# Nanobody design against a Bacteroidota acylphosphatase-like protein

A phenylalanine, set between a proline and a glutamine on a surface loop, is the landmark of this site on an acylphosphatase-like domain-containing protein from Bacteroidota. The binder is a 120-residue nanobody. All structures here are computed, and whether a replacement strengthens, weakens or maintains binding is predicted computationally, not measured.

Target sequence: MTTCSMITFHRATYDDGFGFACMQAAYKLGICGRMDYSPFQGVTILAEGEEDNLSAFIDWIIQHAGYINHFSNQQLNRQPFNYKEFDIYRHTA

Starting nanobody: QVQLQESGGGLVQAGGSLRLSCAASGSDVSDYNMGWYRQAPGKEREFVAGITTTGIINYADSVKGRFTISRDNDTVYLQMNSLKPEDTAVYYCAAELPLTPERTERYYYWGQGTQVTVSS

The predicted pose of the binder on its target:
């Protein structure tokens, strides 16, 4: 059963390869979605996959993000987004 | 959907202070994260400070401890203390319509900018 989550948190830096590592973890667990960086909101991840694998992906994030603030995981009551892969989006002004 | 009007820029000596204001108007102003970017000549626009709809505040490392952002309903303020010549830039108010479970695209709206010039 595919479940969807919106995961948000603040992180001090993106220069340490966390985004790429997160994408690799998502691929290993069959998680599709997107990771967005906003200077206002911090990290927002829209993620979908098999329930146990999504839970494992969220655990991976908590273990590997280092120091983070304002962590939130919201399981969404909706149809899957139908992402084909896991991509990283950065906003530059 | 939202209109932004900045004020408070000007010329100030190094070590001085300025307070910028940004008034937001339009529909659903309370849904927007708000803050400030700046752009110096020949440089890319960079994030300065932001405050979310839930009150979370972030600063660029270059301004931490010197600048303070605050928000009063539809107006956001930037108190700039201990100003340096390197702070010289056009300061833009920005409004971000963030991702939510229902909105999977992020949108930005910008003011026209206000000039801040810090003389040595």
């Amino acid at each position: 059963m595919t479940t969807c989550s919106m995961i948000t948190f603040h992180r001090a830096t993106y220069d340490d390869g966390f985004g790429f590592a997160c994408m690799q973890a998502a691929y290993k667990l069959g998680i599709c979605g997107r990771m967005d960086y906003s200077p206002f909101q911090g990290v927002t991840i829209l993620a979908e996959g098999e329930e146990d694998n999504l839970s494992a992906f969220i655990d991976w994030i908590i273990q590997h993000a280092g120091y983070i603030n304002h962590f939130s995981n919201q399981q969404l009551n909706r149809q899957p987004f139908n992402y084909k892969e896991f991509d990283i989006y950065r906003h530059t002004a | 959907q939202v209109q932004l009007q900045e004020s408070g820029g000007g010329l100030v000596q190094a070590g001085g202070s300025l307070r910028l204001s940004c008034a937001a108007s339009g529909s659903d102003v309370s849904d927007y994260n708000m803050g400030w970017y700046r752009q110096a000549p020949g440089k890319e626009r960079e994030f300065v400070a932001g405050i979310t709809t839930t009150g979370i505040i972030n600063y660029a490392d270059s301004v931490k401890g010197r600048f303070t952002i605050s928000r009063d309903n539809d107006t956001v303020y930037l108190q700039m203390n201990s100003l340096k010549p390197e702070d010289t830039a056009v300061y833009y108010c920005a409004a971000e319509l963030p991702l939510t479970p229902e909105r999977t695209e992020r949108y930005y709206y910008w003011g026209q900018g206000t000039q801040v010039t810090v003389s040595s």

Numbering runs sequentially along each chain and follows no antibody scheme. The landmark is the target's Phe40, initially surrounded by the binder's Asn33, Tyr37, Phe47, Glu96 and Tyr108. The binder's CDR3 also crosses the target's strands, while CDR2 reaches the target's His10 and His70. Every replacement is in the nanobody, and each variant is built from and compared with the working design, the best one so far.

Variant 1. Changing Thr52 to Gly in CDR2 and Pro101 to Asn in CDR3 gives a design that scores far below the starting one. Thr52 only grazes the target's Phe40 and Gln41, whereas Pro101 rests against its Met6 and Leu76. The variant cannot be placed reliably on the target. Both replacements loosen the backbone and Asn brings a polar group to a hydrophobic patch, so either could be responsible.

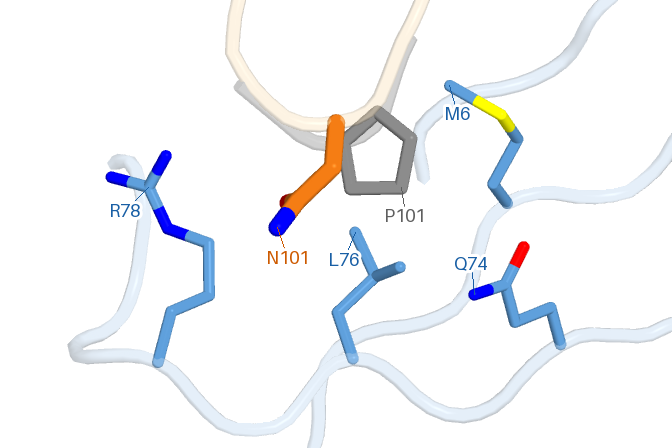
Pro101 to Asn near the target's Met6, Leu76 and Arg78, with the old side chain gray, the new one orange and target residues blue. In every panel, a dashed line is a polar contact in that particular model; the description keeps to bonds found in a majority of the models.

Variant 2. With Gly35 to Thr in CDR1 and Ile56 to Leu in CDR2, the nanobody scores far below the working design. Gly35 lies at the edge of the target's Phe40, and Ile56 leans on its His10 and His70. No dependable binding mode emerges. Leu keeps the size and hydrophobicity of Ile, which makes crowding by Thr35 a plausible but unisolated cause.

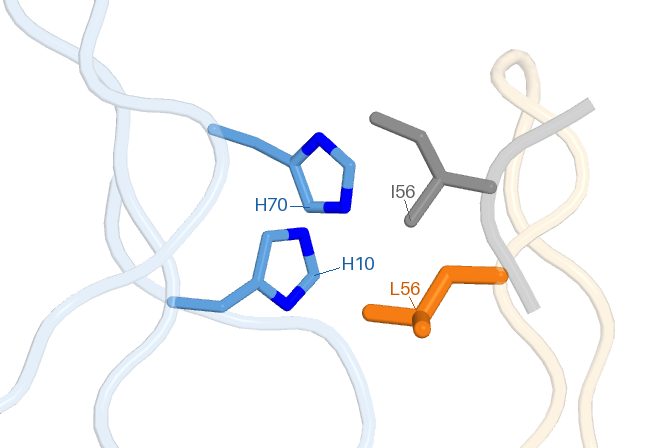
Ile56 to Leu beside the target's His10 and His70.

Variant 3. Thr100 to Arg and Pro101 to Ala, neighbors in CDR3, together score far below the working design. Thr100 brushes the target's Met6, and Pro101 covers Met6 and Leu76. The variant's position on the target is uncertain. A long, charged side chain may fit this hydrophobic patch poorly, and Ala gives up the ring that stiffens the loop.

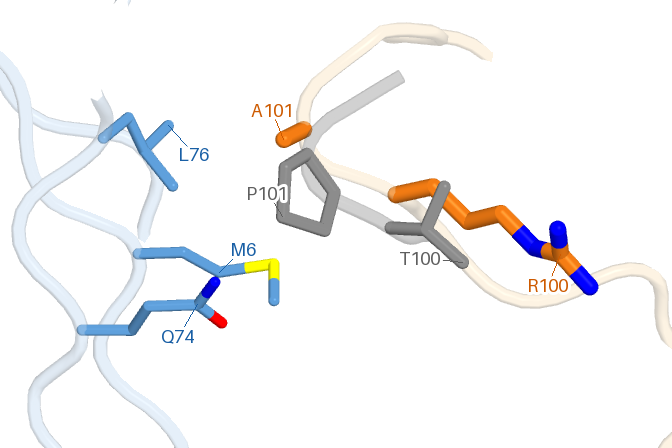
Pro101 to Ala and Thr100 to Arg near the target's Met6, Gln74 and Leu76.

Variant 4. A lone CDR2 replacement, Asn58 to Leu, scores far below the working design. Asn58 hydrogen-bonds to the backbone of the target's Phe40, and with Leu the model settles on no convincing arrangement. Leu is similar in size but has no hydrogen-bonding side chain, which suggests that this position needs polarity.

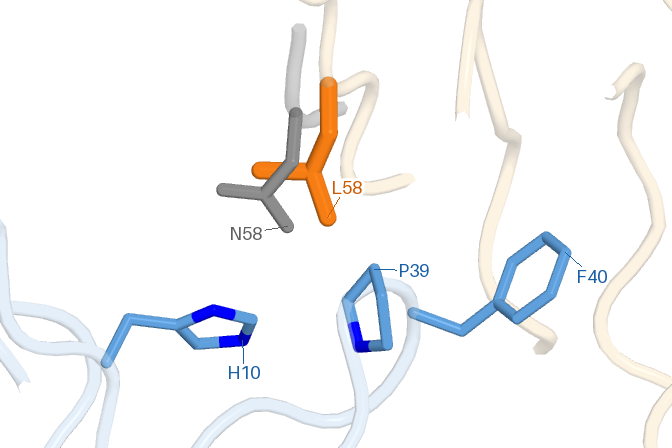
Asn58 to Leu near the target's His10, Pro39 and Phe40.

Variant 5. Leu99 to Ile in CDR3 scores above the starting nanobody and gives the new working design. Both side chains lie against the target's Asp36 and Thr44, and the binder's Asn33 actually loses its hydrogen bond to the target's Gln41. These contacts do not explain the gain. Ile branches closer to the backbone and may fit the strand surface better or steady the loop.

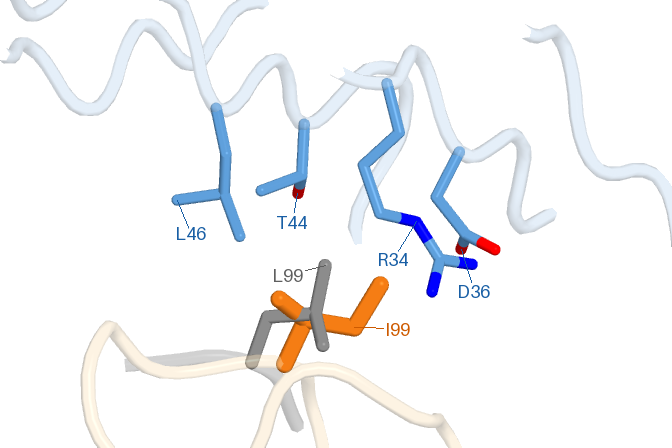
Leu99 to Ile over the target's Arg34, Asp36, Thr44 and Leu46.

Variant 6. Pairing Gly35 to Met in CDR1 with Ile99 to His in CDR3 scores far below the working design. Gly35 skirts the target's Phe40 and Ile99 sits on its Asp36 and Thr44, but the variant has no trustworthy placement. Met may need more room than is available, and a flat, polar ring may be a poor substitute for Ile.

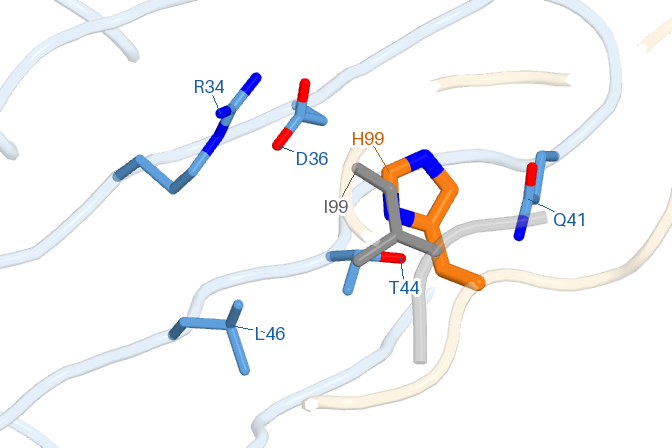
Ile99 to His near the target's Arg34, Asp36, Thr44 and Leu46.

Variant 7. The CDR3 replacements Pro101 to Val and Tyr108 to Asp score below the working design. Val still meets the target's Met6 and Leu76, but lacks the backbone hydrogen bond that Pro101 now makes to its Arg78. Asp108 hydrogen-bonds to the target's His91, whereas Tyr lay against Phe40. Although the binder's Asn33 and Pro98 gain contact with the target's Gln41, the new interactions apparently do not repay the losses.

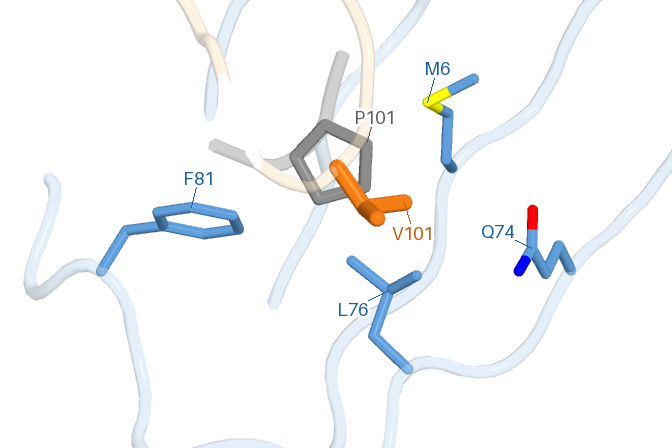
Pro101 to Val among the target's Met6, Gln74, Leu76 and Phe81.

Variant 8. When Gly35 to His in CDR1 accompanies Tyr108 to Phe in CDR3, the result scores below the working design. His35 hydrogen-bonds to the target's Gln41, and position 108 moves from the target's Phe40 to its Ala93. The nanobody shifts, breaking contacts from its Asn33, Phe47 and Glu96 to the target's Phe40, Pro39 and Ser38, respectively. A disturbed grip on this loop probably outweighs the extra contact CDR3 makes with the strands.

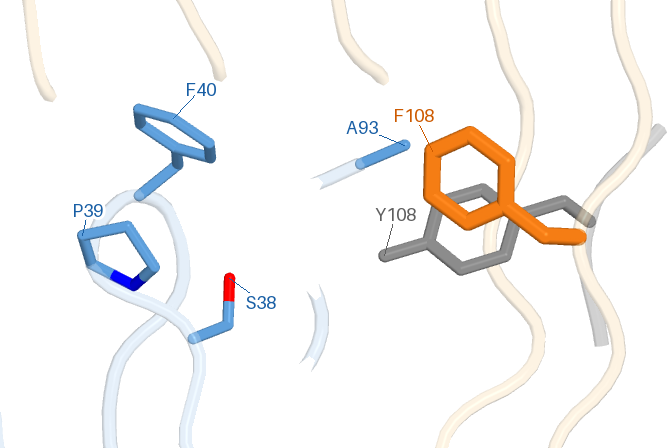
Tyr108 to Phe near the target's Ser38, Pro39, Phe40 and Ala93.

Variant 9. Met34 to Arg in CDR1, combined with Arg106 to Phe in CDR3, scores above the working design, and both are carried forward. The binder's residue 34 stays marginal to the target's Phe40. Arg106 had a salt bridge to the target's Asp36 and a hydrogen bond to the backbone of the target's Tyr37; Phe gives up both, keeps contact with Ser38 and adds His91. Elsewhere, the binder's Asn33 and Pro98 engage the target's Gln41 and Ile99 reaches its Leu46, while Asn58 releases the Phe40 backbone. An aromatic face may be worth more here than a salt bridge, though neither replacement is tested alone.

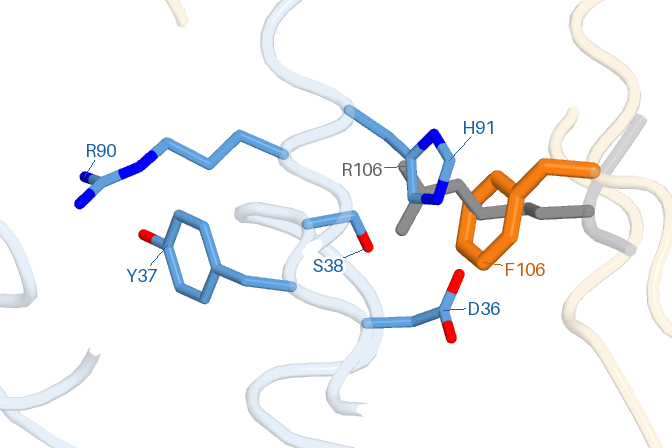
Arg106 to Phe near the target's Asp36, Ser38 and His91.

Variant 10. Asn33 to Leu in CDR1 plus Pro98 to Leu in CDR3 scores far below the working design. Asn33 touches the target's Phe40 and hydrogen-bonds to its Gln41, against which Pro98 also rests. The variant finds no credible binding mode. It may suffer from removing a polar partner of Gln41, from relaxing CDR3, or from both.

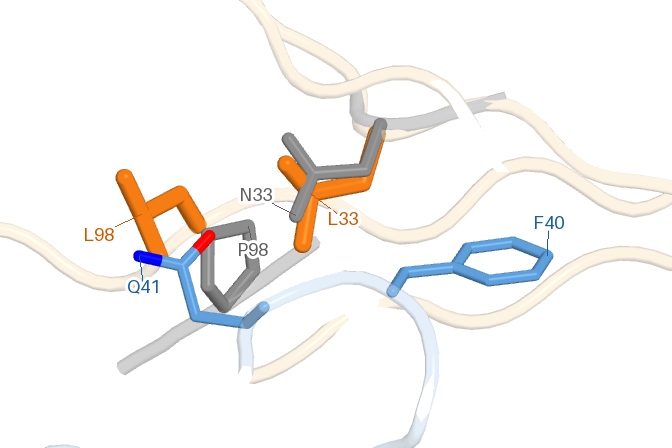
Asn33 to Leu and Pro98 to Leu by the target's Phe40 and Gln41, with the variant laid onto the earlier design's pose.

Variant 11. On its own, Ile99 to Phe in CDR3 scores far below the working design. Phe meets the same target residues as Ile: Asp36, Thr44 and Leu46. However, the binder's Pro98 leaves the target's Gln41, which Phe106 now touches, and Pro101 loses its backbone hydrogen bond to the target's Arg78. The larger ring seems to displace the loop on either side, so hydrophobicity alone is not enough.

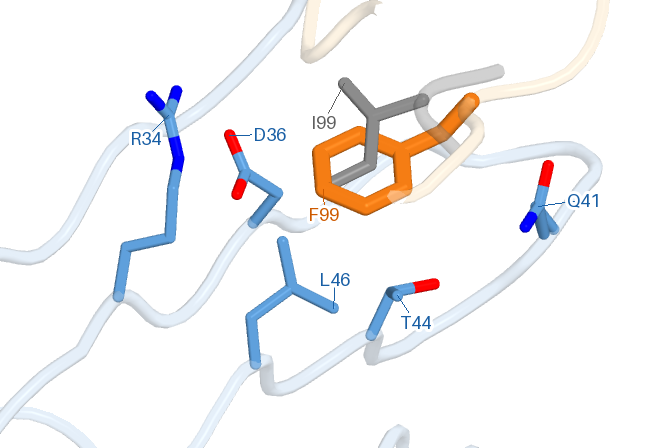
Ile99 to Phe over the target's Asp36, Thr44 and Leu46.

Variant 12. Ile56 to Tyr in CDR2 scores about level with the working design and is not kept. Tyr stays against the target's His10 and exchanges His70 for Asn69. The binder's Asn58, which by now hydrogen-bonds to His10, loses that bond. This edge of the interface appears to have room for a large ring without rewarding it.

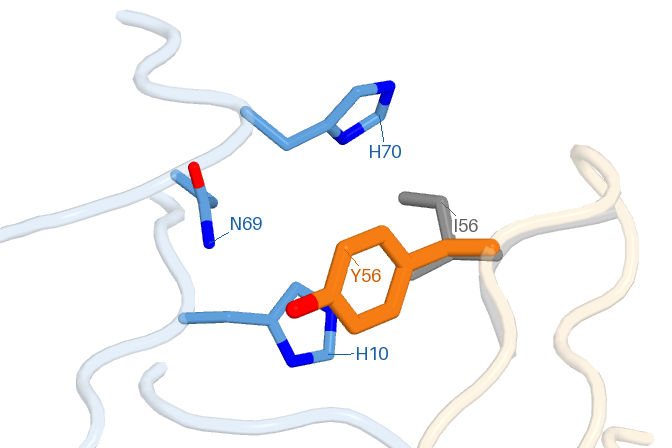
Ile56 to Tyr beside the target's His10, Asn69 and His70.

Variant 13. A nanobody with Gly35 to Ser in CDR1 and Gly50 to Thr in CDR2 scores below the working design. Both glycines border the target's Phe40; in their place, Ser grazes its Gln41 and Thr hydrogen-bonds to that residue. The binder's Asn33 and Tyr37 lose Phe40, and its Phe47 loses the target's Pro39. The glycines probably leave room for the Phe40 ring, and even small side chains may push it out.

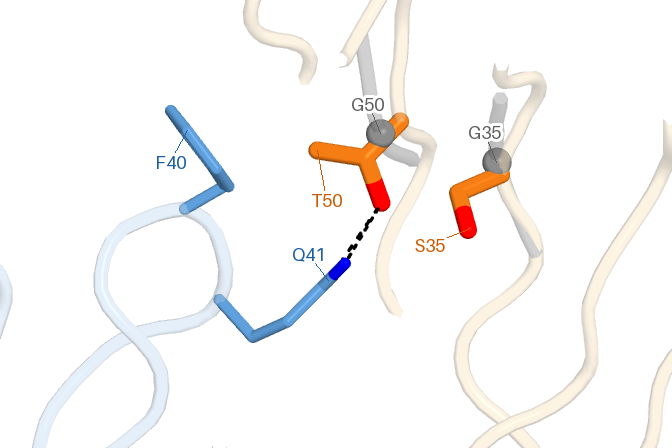
Gly50 to Thr and Gly35 to Ser near the target's Phe40 and Gln41.

Variant 14. Ile56 to Leu in CDR2 with Pro101 to Arg in CDR3 scores far below the working design. Ile56 contacts the target's His10 and His70. Pro101 is now nestled among its Met6, Leu46, Leu76 and Phe81, with the backbone bond to Arg78. The variant cannot be positioned with any certainty. Arg would put a bulky positive group in a hydrophobic pocket beside another arginine, a likely clash, although Leu56 may contribute.

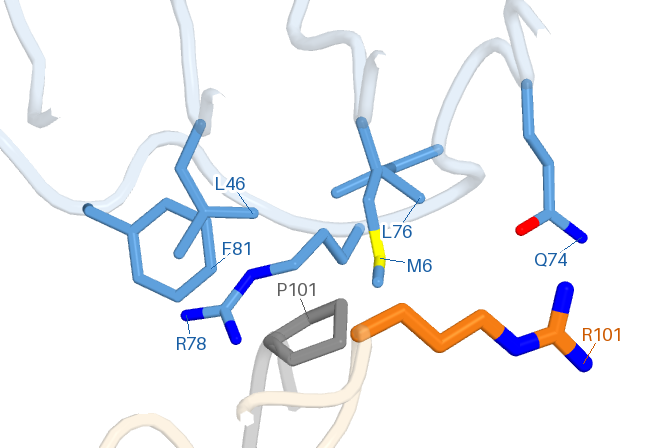
Pro101 to Arg among the target's Met6, Leu46, Leu76, Arg78 and Phe81.

Variant 15. Two CDR3 replacements, Pro98 to Tyr and Ile99 to Trp, score far below the working design. Tyr keeps the contact with the target's Gln41. Trp keeps Asp36 and Thr44 and adds a backbone hydrogen bond to Gln41, but no longer reaches Leu46. The binder's Pro101 comes away from the target's Leu76, Arg78 and Phe81. As with Phe99, added bulk seems to pry the loop from its pocket.

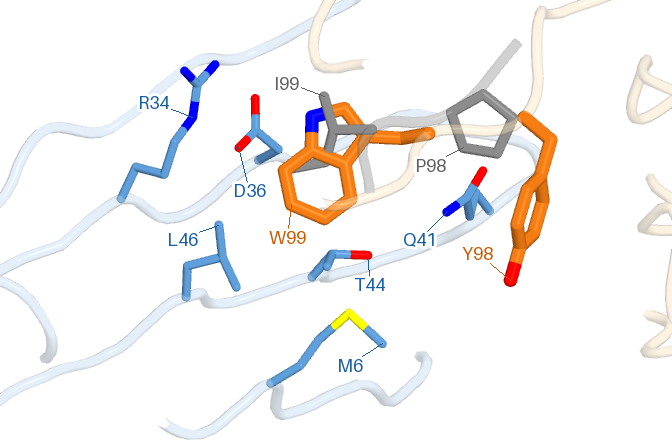
Ile99 to Trp and Pro98 to Tyr near the target's Asp36, Gln41, Thr44 and Leu46.

Variant 16. Tyr107 to His and Tyr108 to Leu, both in CDR3, score above the working design and become part of it. Position 107 has no persistent target contact with either side chain. Tyr108 lay against the target's His91 and hydrogen-bonded to its backbone, whereas Leu only skims Pro39, Thr92 and Ala93. The binder's Glu96 trades its bond to the target's Ser38 for bonds to the backbone of Phe40 and Gln41, and the binder's Tyr37 takes over from Phe47 against Pro39. The gain may be indirect, with the pair letting the target's loop seat better.

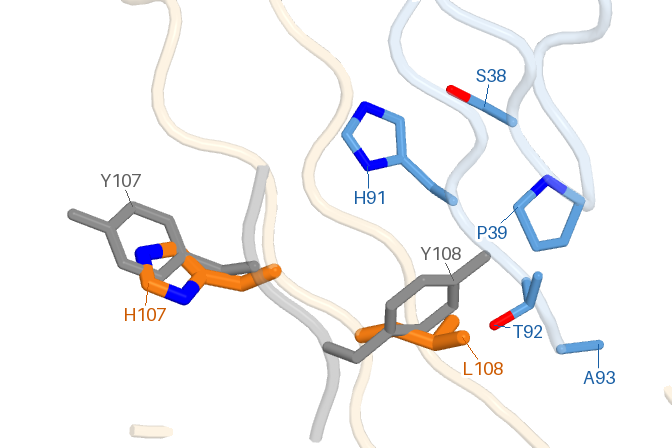
Tyr108 to Leu and Tyr107 to His near the target's Pro39, His91, Thr92 and Ala93.

Variant 17. Val29 to Phe in CDR1 scores much like the working design and is not adopted. Neither side chain makes lasting contact with the target. The binder's Asn33 and Phe106 slip off the target's Phe40 and Pro39, respectively, at no evident cost.

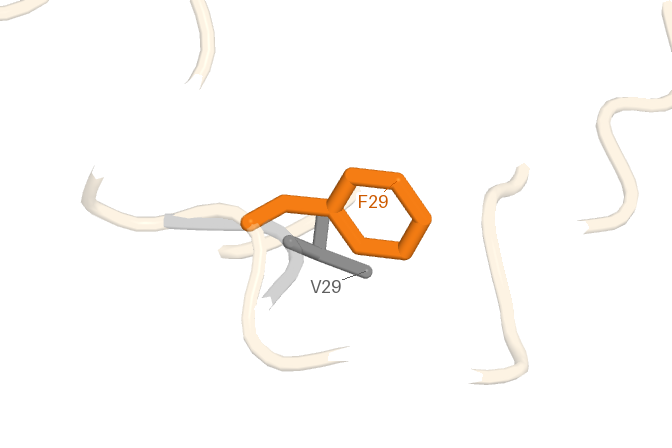
Val29 to Phe, with no target residue close enough to be drawn.

Variant 18. Thr54 to Gly in CDR2 and Arg103 to Asn in CDR3 together score on a par with the working design, which stays in place. Neither position holds a stable target contact before or after. The binder's Asn33 loses the target's Phe40, and Ile99 loses the target's Arg34 and Leu46, suggesting some play in these contacts.

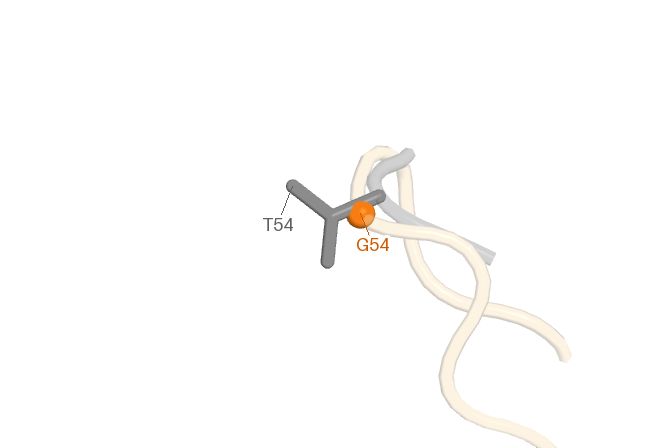
Thr54 to Gly, with no target residue near enough to show.

Variant 19. With Asp31 to Thr in CDR1 and Thr54 to Gly in CDR2, the nanobody scores about the same as the working design, and neither is retained. Both positions remain without regular target contact and the interface is unchanged, so the lost charge and hydroxyl at these sites seem to matter little.

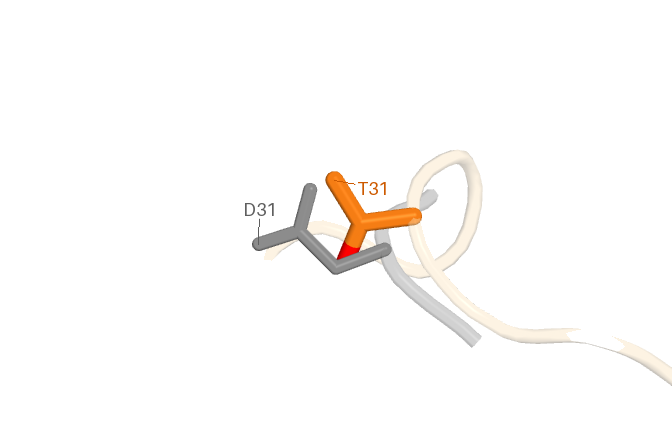
Asp31 to Thr, with no target residue within drawing range.

The best design overall is variant 16, which scores far above the starting nanobody and has a confidently predicted interface. It carries Met34 to Arg, Leu99 to Ile, Arg106 to Phe, Tyr107 to His and Tyr108 to Leu.

Final nanobody: QVQLQESGGGLVQAGGSLRLSCAASGSDVSDYNRGWYRQAPGKEREFVAGITTTGIINYADSVKGRFTISRDNDTVYLQMNSLKPEDTAVYYCAAELPITPERTEFHLYWGQGTQVTVSS

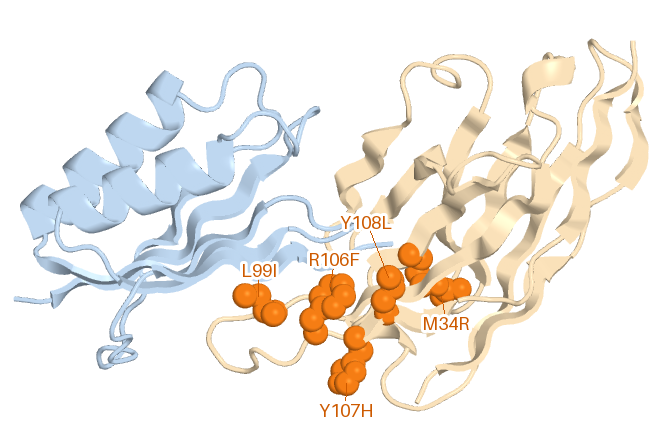
The whole final complex, with the target pale blue, the binder pale orange and side chains that differ from the start as orange spheres.

The predictions favor a binder that encloses the target's Phe40. The binder's Tyr37, Phe47 and Ala94 provide aromatic and small hydrophobic walls, while Asn33 and Glu96 supply hydrogen bonds to the target's Gln41 and the loop backbone. Glycine looks safest at binder positions 35 and 50, and a polar side chain at 58.

Along the strands, they favor a branched aliphatic residue at binder position 99, with Ile ahead of Leu, over the target's Asp36, Thr44 and Leu46. They also favor Pro101 in the pocket formed by the target's Met6, Leu46, Leu76 and Phe81, although it is only ever replaced alongside another residue. Near the target's Ser38 and His91, the preferred design has Phe106 and Leu108, each introduced as one of a pair.

The changes to avoid, by these predictions, are aromatic rings at binder position 99, Leu at 58, loss of the CDR3 prolines, and new hydrogen bonds to the target's Gln41 that unseat its Phe40. The replacements tried at binder positions 29, 31, 54 and 103 leave predicted binding about the same.